# Editing a minibinder against a lipocalin-like domain-containing protein

Target, a lipocalin-like domain-containing protein from Bacteroidota: MKKLGLILWLFFAFFESLMAQTTFVDTCLGNWEGTMYIYSRGVLKDSLPVKLTVKKMTAADAWMWKMEYLSPQMPMVKDYILRLKDASKGHYITDEGGGIELMDYLFENKLYCVFETSGVILTSTYELRGKELIFEVTSGKKQGVDNQPVTNYSVDNLQRVVFKKVE

Starting binder: SDMEKKLEELKEIAEEIEKLLEEAEKKKDAKEILKKVEPLLIRMKATIEELMDAGEFNNQVFMYLMMLTKFQVKYKRLKARQ

A model of the two together, with the target as the first chain:
Amino acid sequence: MKKLGLILWLFFAFFESLMAQTTFVDTCLGNWEGTMYIYSRGVLKDSLPVKLTVKKMTAADAWMWKMEYLSPQMPMVKDYILRLKDASKGHYITDEGGGIELMDYLFENKLYCVFETSGVILTSTYELRGKELIFEVTSGKKQGVDNQPVTNYSVDNLQRVVFKKVE
Amino acid sequence: SDMEKKLEELKEIAEEIEKLLEEAEKKKDAKEILKKVEPLLIRMKATIEELMDAGEFNNQVFMYLMMLTKFQVKYKRLKARQ
């Protein structure tokens, strides 16, 4: 009797976890707008308008993830594709094009990516909070003192967007 | 201002890199073009870093950093084909 109840509870918990992962990307579907705030070493430096469009693609388990940086002088569009790799692990792939694929992991309502380029470590996150989608990019180079038993990469640059869905 | 001069330099460098990379895409042997691109990438990176270190990390500097990343990826891909 207790073993049967535990087994049913474990199935229920597994089902909720799987639904949460599919619910994240489904909740992201649509058009989002916000302002990107640019911080350096604790100080707000500037901002620019940004848009995010998330649409399901014809291919299964793939979504268009289009970011528009609306700099007045220098607008740019980034056409990413998000693909589901393994739902049981929250494993996604961001396809940046040009042969770059980044591994992402979903933890509850927050999608994480960490990568390094040219001696800079970057962390990219998308987090659902209520009706908002929070996009953050952190970056930094190695800091600290030599010969300590850890390598330290401090976040000294931050870009942050609070996206709100547009009707 | 010093920032305005550096932003103008970045514009000129980015336009030259874009032109050279477009030419390199069209050629089977682009080694000489890519040799011209590499020092421009280094100079672009250095100029962006000078602006950031001076506290001039505005939206234009941010956009040039995005462009530099795009150019570096394209350069590495084209160089690997050679």

Every structure and outcome here is a computed prediction, and none is measured.

1. With p.Asp53Ser, the binder's predicted hold on the target stays about the same. Asp53, in the binder's second helix, forms a salt bridge with target Arg41, whereas serine finds no steady partner. Elsewhere, binder Gln72 gains a hydrogen bond to target Ser118. The salt bridge seems dispensable, or its loss is offset. The starting design remains the incumbent, the best so far, on which the next edit is made.

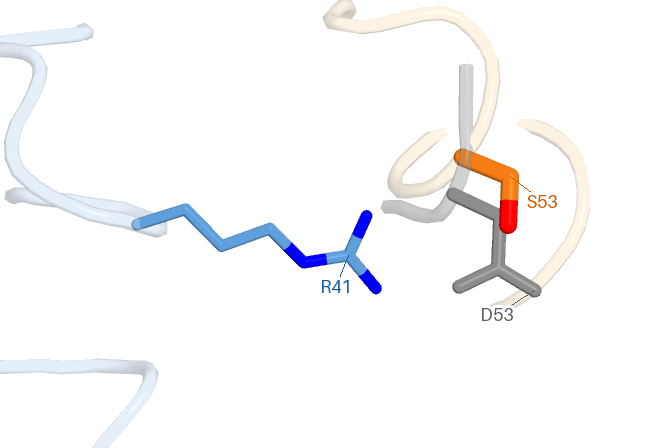
Binder edit p.Asp53Ser beside target Arg41, with the old side chain gray, the new one orange and the target residue blue. Dashes in these pictures mark polar contacts in a single prediction; the description keeps to bonds found in a majority of the models.

2. The computed verdict on p.Phe57Tyr is that it is inconsequential. In the loop between the binder's second and third helices, either ring rests against target Ile38, Lys45 and Asn157. The added hydroxyl makes no new contact, and the incumbent stays.

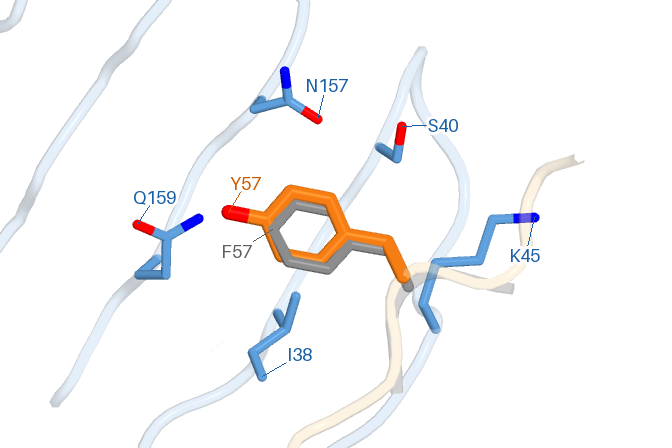
Edit p.Phe57Tyr with target Ile38, Ser40, Lys45, Asn157 and Gln159.

3. Placing p.Met66Leu in the third helix gives a binder predicted to be on par with the incumbent. Leucine keeps methionine's contacts with target Tyr69 and Met76 but not with Lys78. Either hydrophobic side chain appears adequate, and methionine is retained.

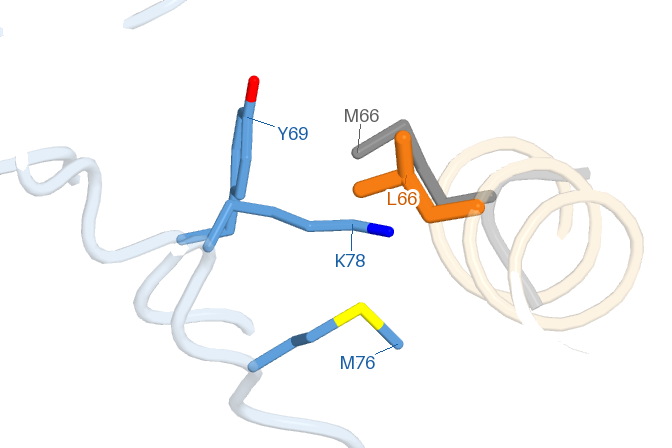
Edit p.Met66Leu with target Tyr69, Met76 and Lys78.

4. Provided p.Met52Phe is present, the binder's hold is expected to tighten. Methionine at this second-helix position only grazes target Asn157. Phenylalanine lies against target Val120, Ser139, Gly140, Lys141, Asp156 and Asn157, and makes a backbone hydrogen bond to Arg41. A broad, rigid ring plausibly fills space that methionine leaves open, since even polar residues offer carbon atoms to pack against. Among other shifts, the salt bridge to target Lys141 passes from binder Glu49 to binder Asp53. This design becomes the incumbent.

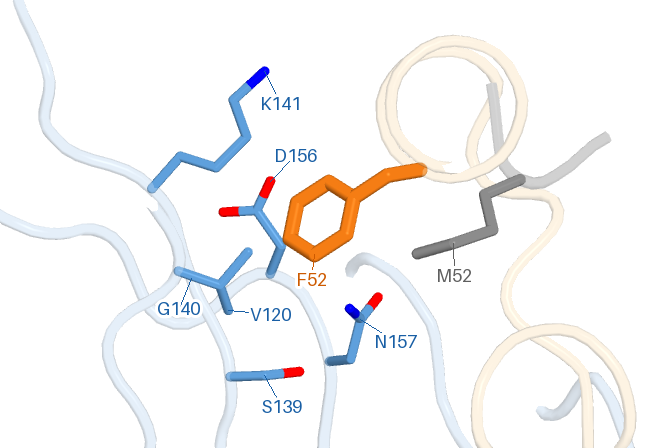
Edit p.Met52Phe with target Val120, Ser139, Gly140, Lys141, Asp156 and Asn157.

5. The p.Phe52Tyr variant is predicted to be detrimental. Tyrosine adds hydrogen bonds to target Asp156 and Asn157 but gives up contact with Val120 and Gly140, along with the backbone bond to Arg41. A hydroxyl must shed water to enter an interface, and the new bonds may not repay that cost. The incumbent keeps Phe52.

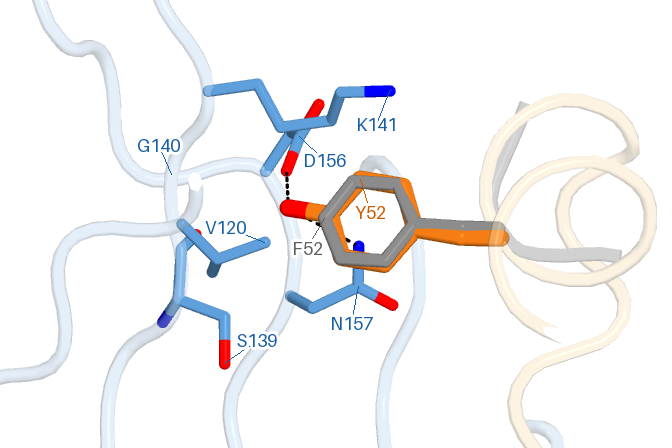
Edit p.Phe52Tyr with target Val120, Ser139, Gly140, Lys141, Asp156 and Asn157.

6. A binder carrying p.Tyr64Phe is modelled as roughly equal to the incumbent. Both rings reach from the third helix to target Met74, which suggests that the hydroxyl contributes little. Binder Asn59 also loses its hydrogen bond to target Gln73, at no evident cost. The edit is not kept.

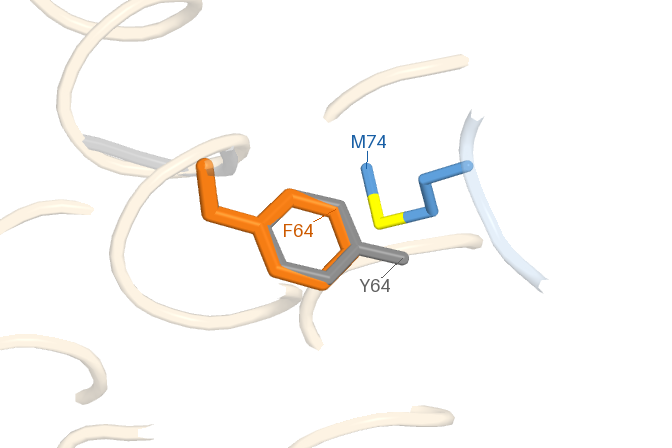
Edit p.Tyr64Phe with target Met74.

7. With p.Gln60Tyr, the predicted hold loosens. Glutamine, early in the third helix, sits against target Gln73 and Met74; tyrosine keeps the Met74 contact and hydrogen-bonds to target Ser71 and Gln73. Binder Gly55 and Leu65 gain contacts too, but binder Phe52 parts from target Gly140, Asp156 and Asn157. Accommodating the larger side chain may therefore disturb more valuable packing elsewhere. The incumbent stands.

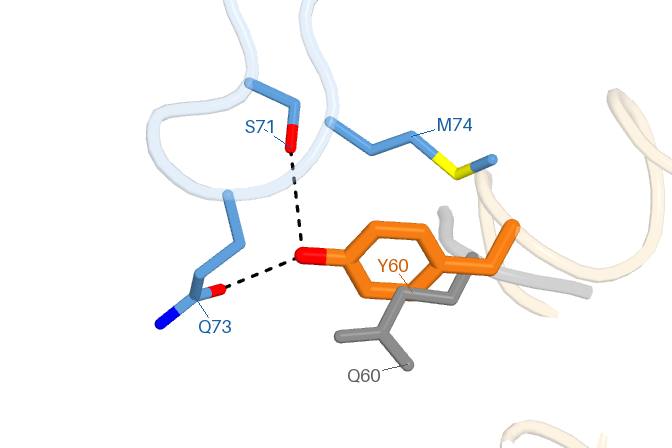
Edit p.Gln60Tyr with target Ser71, Gln73 and Met74.

8. For p.Asn59Ala, the computed verdict is little change. At the start of the third helix, asparagine hydrogen-bonds to target Asp46, Ser71 and Gln73. Alanine retains only the backbone bond to target Asp46 and contact with Leu48. Asparagine's side-chain bonds thus seem to bring little net benefit, perhaps because water can replace them. The incumbent is unchanged.

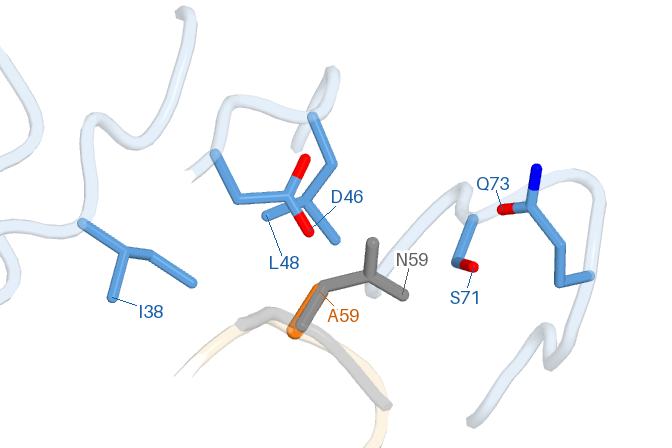
Edit p.Asn59Ala with target Ile38, Asp46, Leu48, Ser71 and Gln73.

9. Introducing p.Asn59His gives a binder predicted to be better than the incumbent. Histidine preserves the bonds to target Asp46 and Ser71 and the contact with Leu48, drops the bond to Gln73, and now also presses against Ser71. Its ring may help by combining hydrogen bonding with a wider packing surface. Elsewhere, binder Leu65 meets target Val120, while binder Phe52, Gln60 and Met66 give up some contact, so the cause may not be purely local. This design, carrying Phe52 and His59, becomes the incumbent.

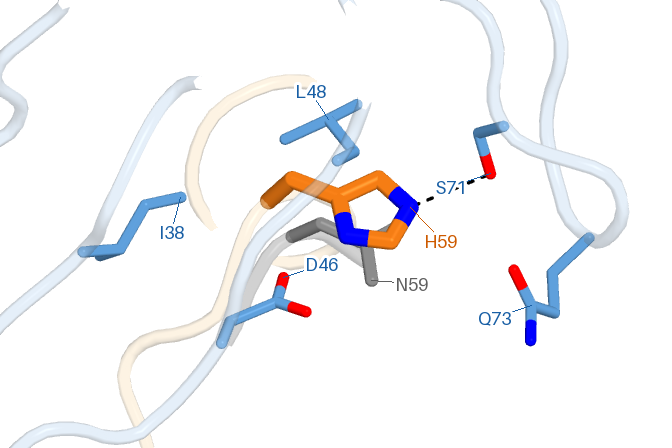
Edit p.Asn59His with target Ile38, Asp46, Leu48, Ser71 and Gln73.

10. When p.Phe52Tyr is made in the new incumbent, the hold is expected to loosen. This time tyrosine keeps the links to target Arg41 and Val120 and hydrogen-bonds to Asp156, Asn157 and the Gly140 backbone, but it no longer packs against Ser139 or Gly140. Binder Phe57 and Met67 also lose touch with target Ile38 and Met76, respectively. The same outcome in both backgrounds suggests that this site prefers a ring without a hydroxyl. Phenylalanine stays.

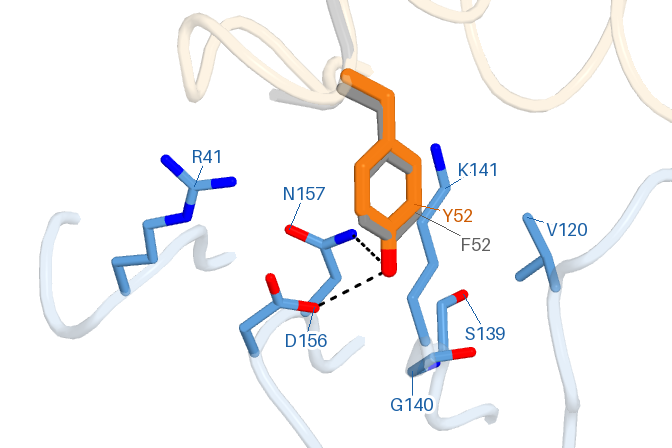
Edit p.Phe52Tyr with target Arg41, Val120, Ser139, Gly140, Lys141, Asp156 and Asn157.

11. The p.Met63Pro variant is predicted to be strongly detrimental. Methionine in the third helix lies against target Tyr69, Met74 and Met76, and proline loses the Tyr69 contact. Binder Phe52 also separates from target Ser139, Gly140 and Lys141. Proline lacks the backbone amide hydrogen used in helical bonding, so it may distort the helix and shift the binder, despite some new contacts along that helix. The edit is discarded.

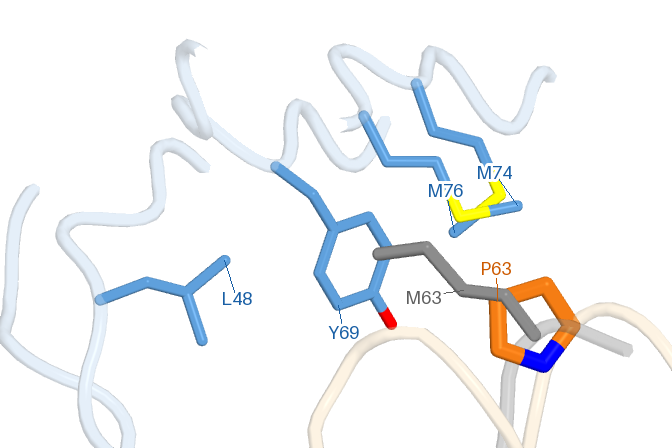
Edit p.Met63Pro with target Leu48, Tyr69, Met74 and Met76.

12. A binder with p.Phe52Asp is modelled as far poorer than the incumbent. Aspartate forms a salt bridge with target Arg41 and hydrogen bonds to Ser40 and Asn157, but all of the ring's packing disappears. A small, charged group apparently cannot replace that buried surface, even when it finds polar partners. The incumbent remains.

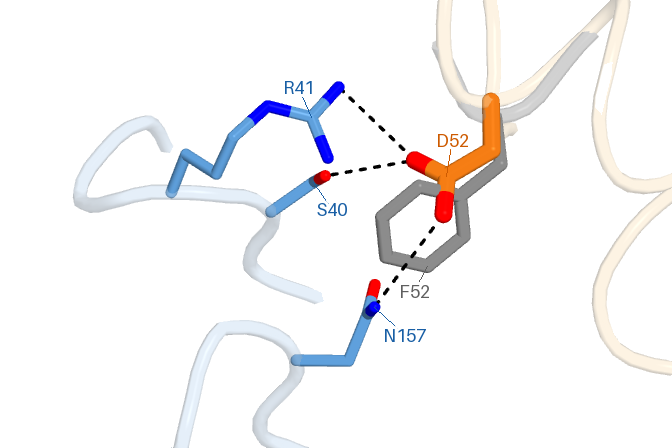
Edit p.Phe52Asp, with the old binder laid onto the new pose, beside target Ser40, Arg41 and Asn157.

13. With p.Glu49Val, the predicted hold is essentially unchanged. In the incumbent, this second-helix glutamate only brushes target Ser118 and Lys141, and valine only brushes Lys141. The position seems too peripheral for the swap to matter, and glutamate stays.

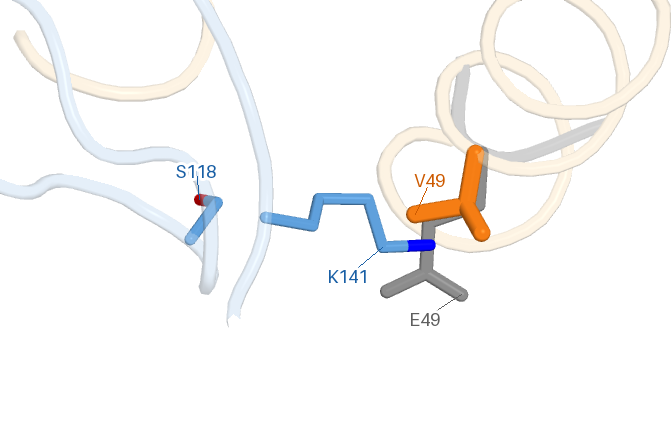
Edit p.Glu49Val with target Ser118 and Lys141.

14. The computed verdict on p.His59Thr is unfavorable. Threonine keeps the bonds to target Asp46 and the contact with Leu48, but loses packing against Asp46 and all contact with Ser71. Binder Phe52 and Met67 also lose target Ser139 and Met76, respectively. Since alanine matches asparagine without bonding to target Ser71, histidine's advantage probably lies more in its packing than in that bond. The incumbent keeps His59.

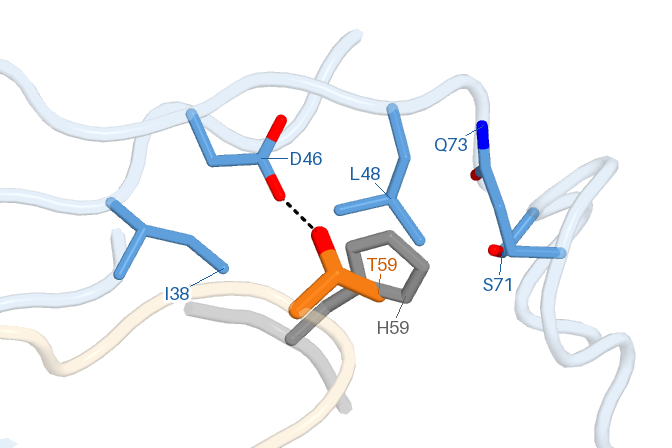
Edit p.His59Thr with target Ile38, Asp46, Leu48, Ser71 and Gln73.

15. Placing p.Gly55Tyr in the loop gives a binder predicted to be poorer than the incumbent. Glycine's backbone hydrogen bond to target Ser40 is replaced by a bond to Arg41 and packing against Arg41 and Asp156. Binder His59 gains contacts, but binder Phe52 loses its links to target Arg41, Ser139 and Gly140, and binder Lys70 approaches the like-charged target Lys78. The bulky ring may reshape the loop and crowd the nearby phenylalanine. The edit is not kept.

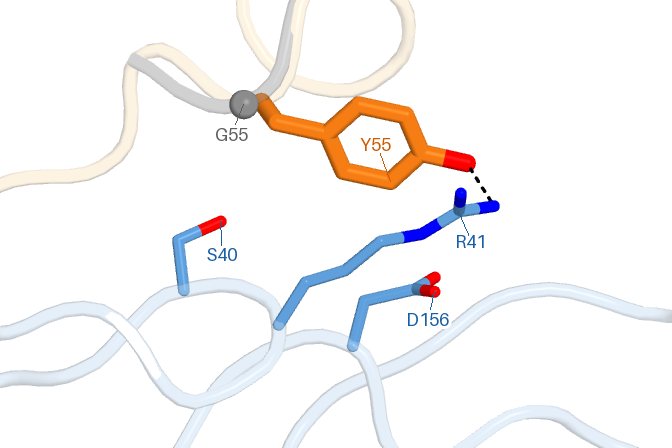
Edit p.Gly55Tyr with target Ser40, Arg41 and Asp156.

The best design overall is design 9, which carries p.Met52Phe and p.Asn59His. It is predicted to be far better than the starting binder, and its interface is modelled with confidence.

Final binder: SDMEKKLEELKEIAEEIEKLLEEAEKKKDAKEILKKVEPLLIRMKATIEELFDAGEFNHQVFMYLMMLTKFQVKYKRLKARQ

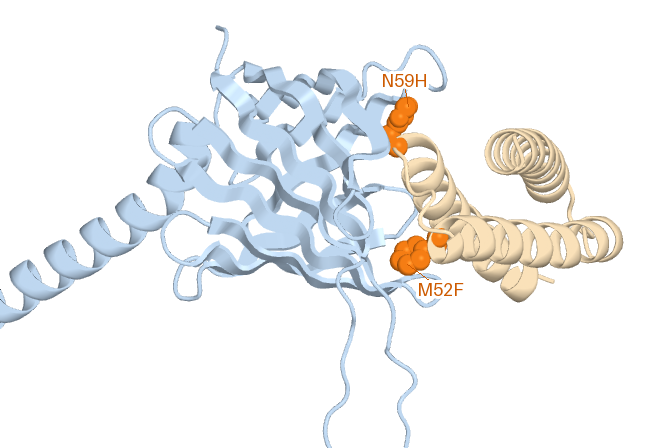
The whole final complex, with the target pale blue, the binder pale orange and the side chains that differ from the start as orange spheres.

Against this target, the predictions favor a nonpolar aromatic ring at binder position 52, where phenylalanine covers target Val120, Ser139 to Lys141, and Asp156. At binder position 59 they favor histidine, which both packs and hydrogen-bonds at target Asp46 and Ser71. Between these positions, they favor keeping the loop's Gly55. The third helix supplies much of the remaining modelled interface, with binder Met63, Tyr64 and Met67 covering the hydrophobic patch formed by target Tyr69, Met74 and Met76. The swaps tried at binder positions 49, 53, 57, 64 and 66 make little difference.

The predictions disfavor tyrosine or aspartate at binder position 52, tyrosine at 55 or 60, threonine in place of histidine at 59, and proline at 63. Each of these designs loses some of the packing made by binder Phe52, and several fare worse despite new hydrogen bonds, so the predictions appear to favor preserving that packing over adding polar contacts.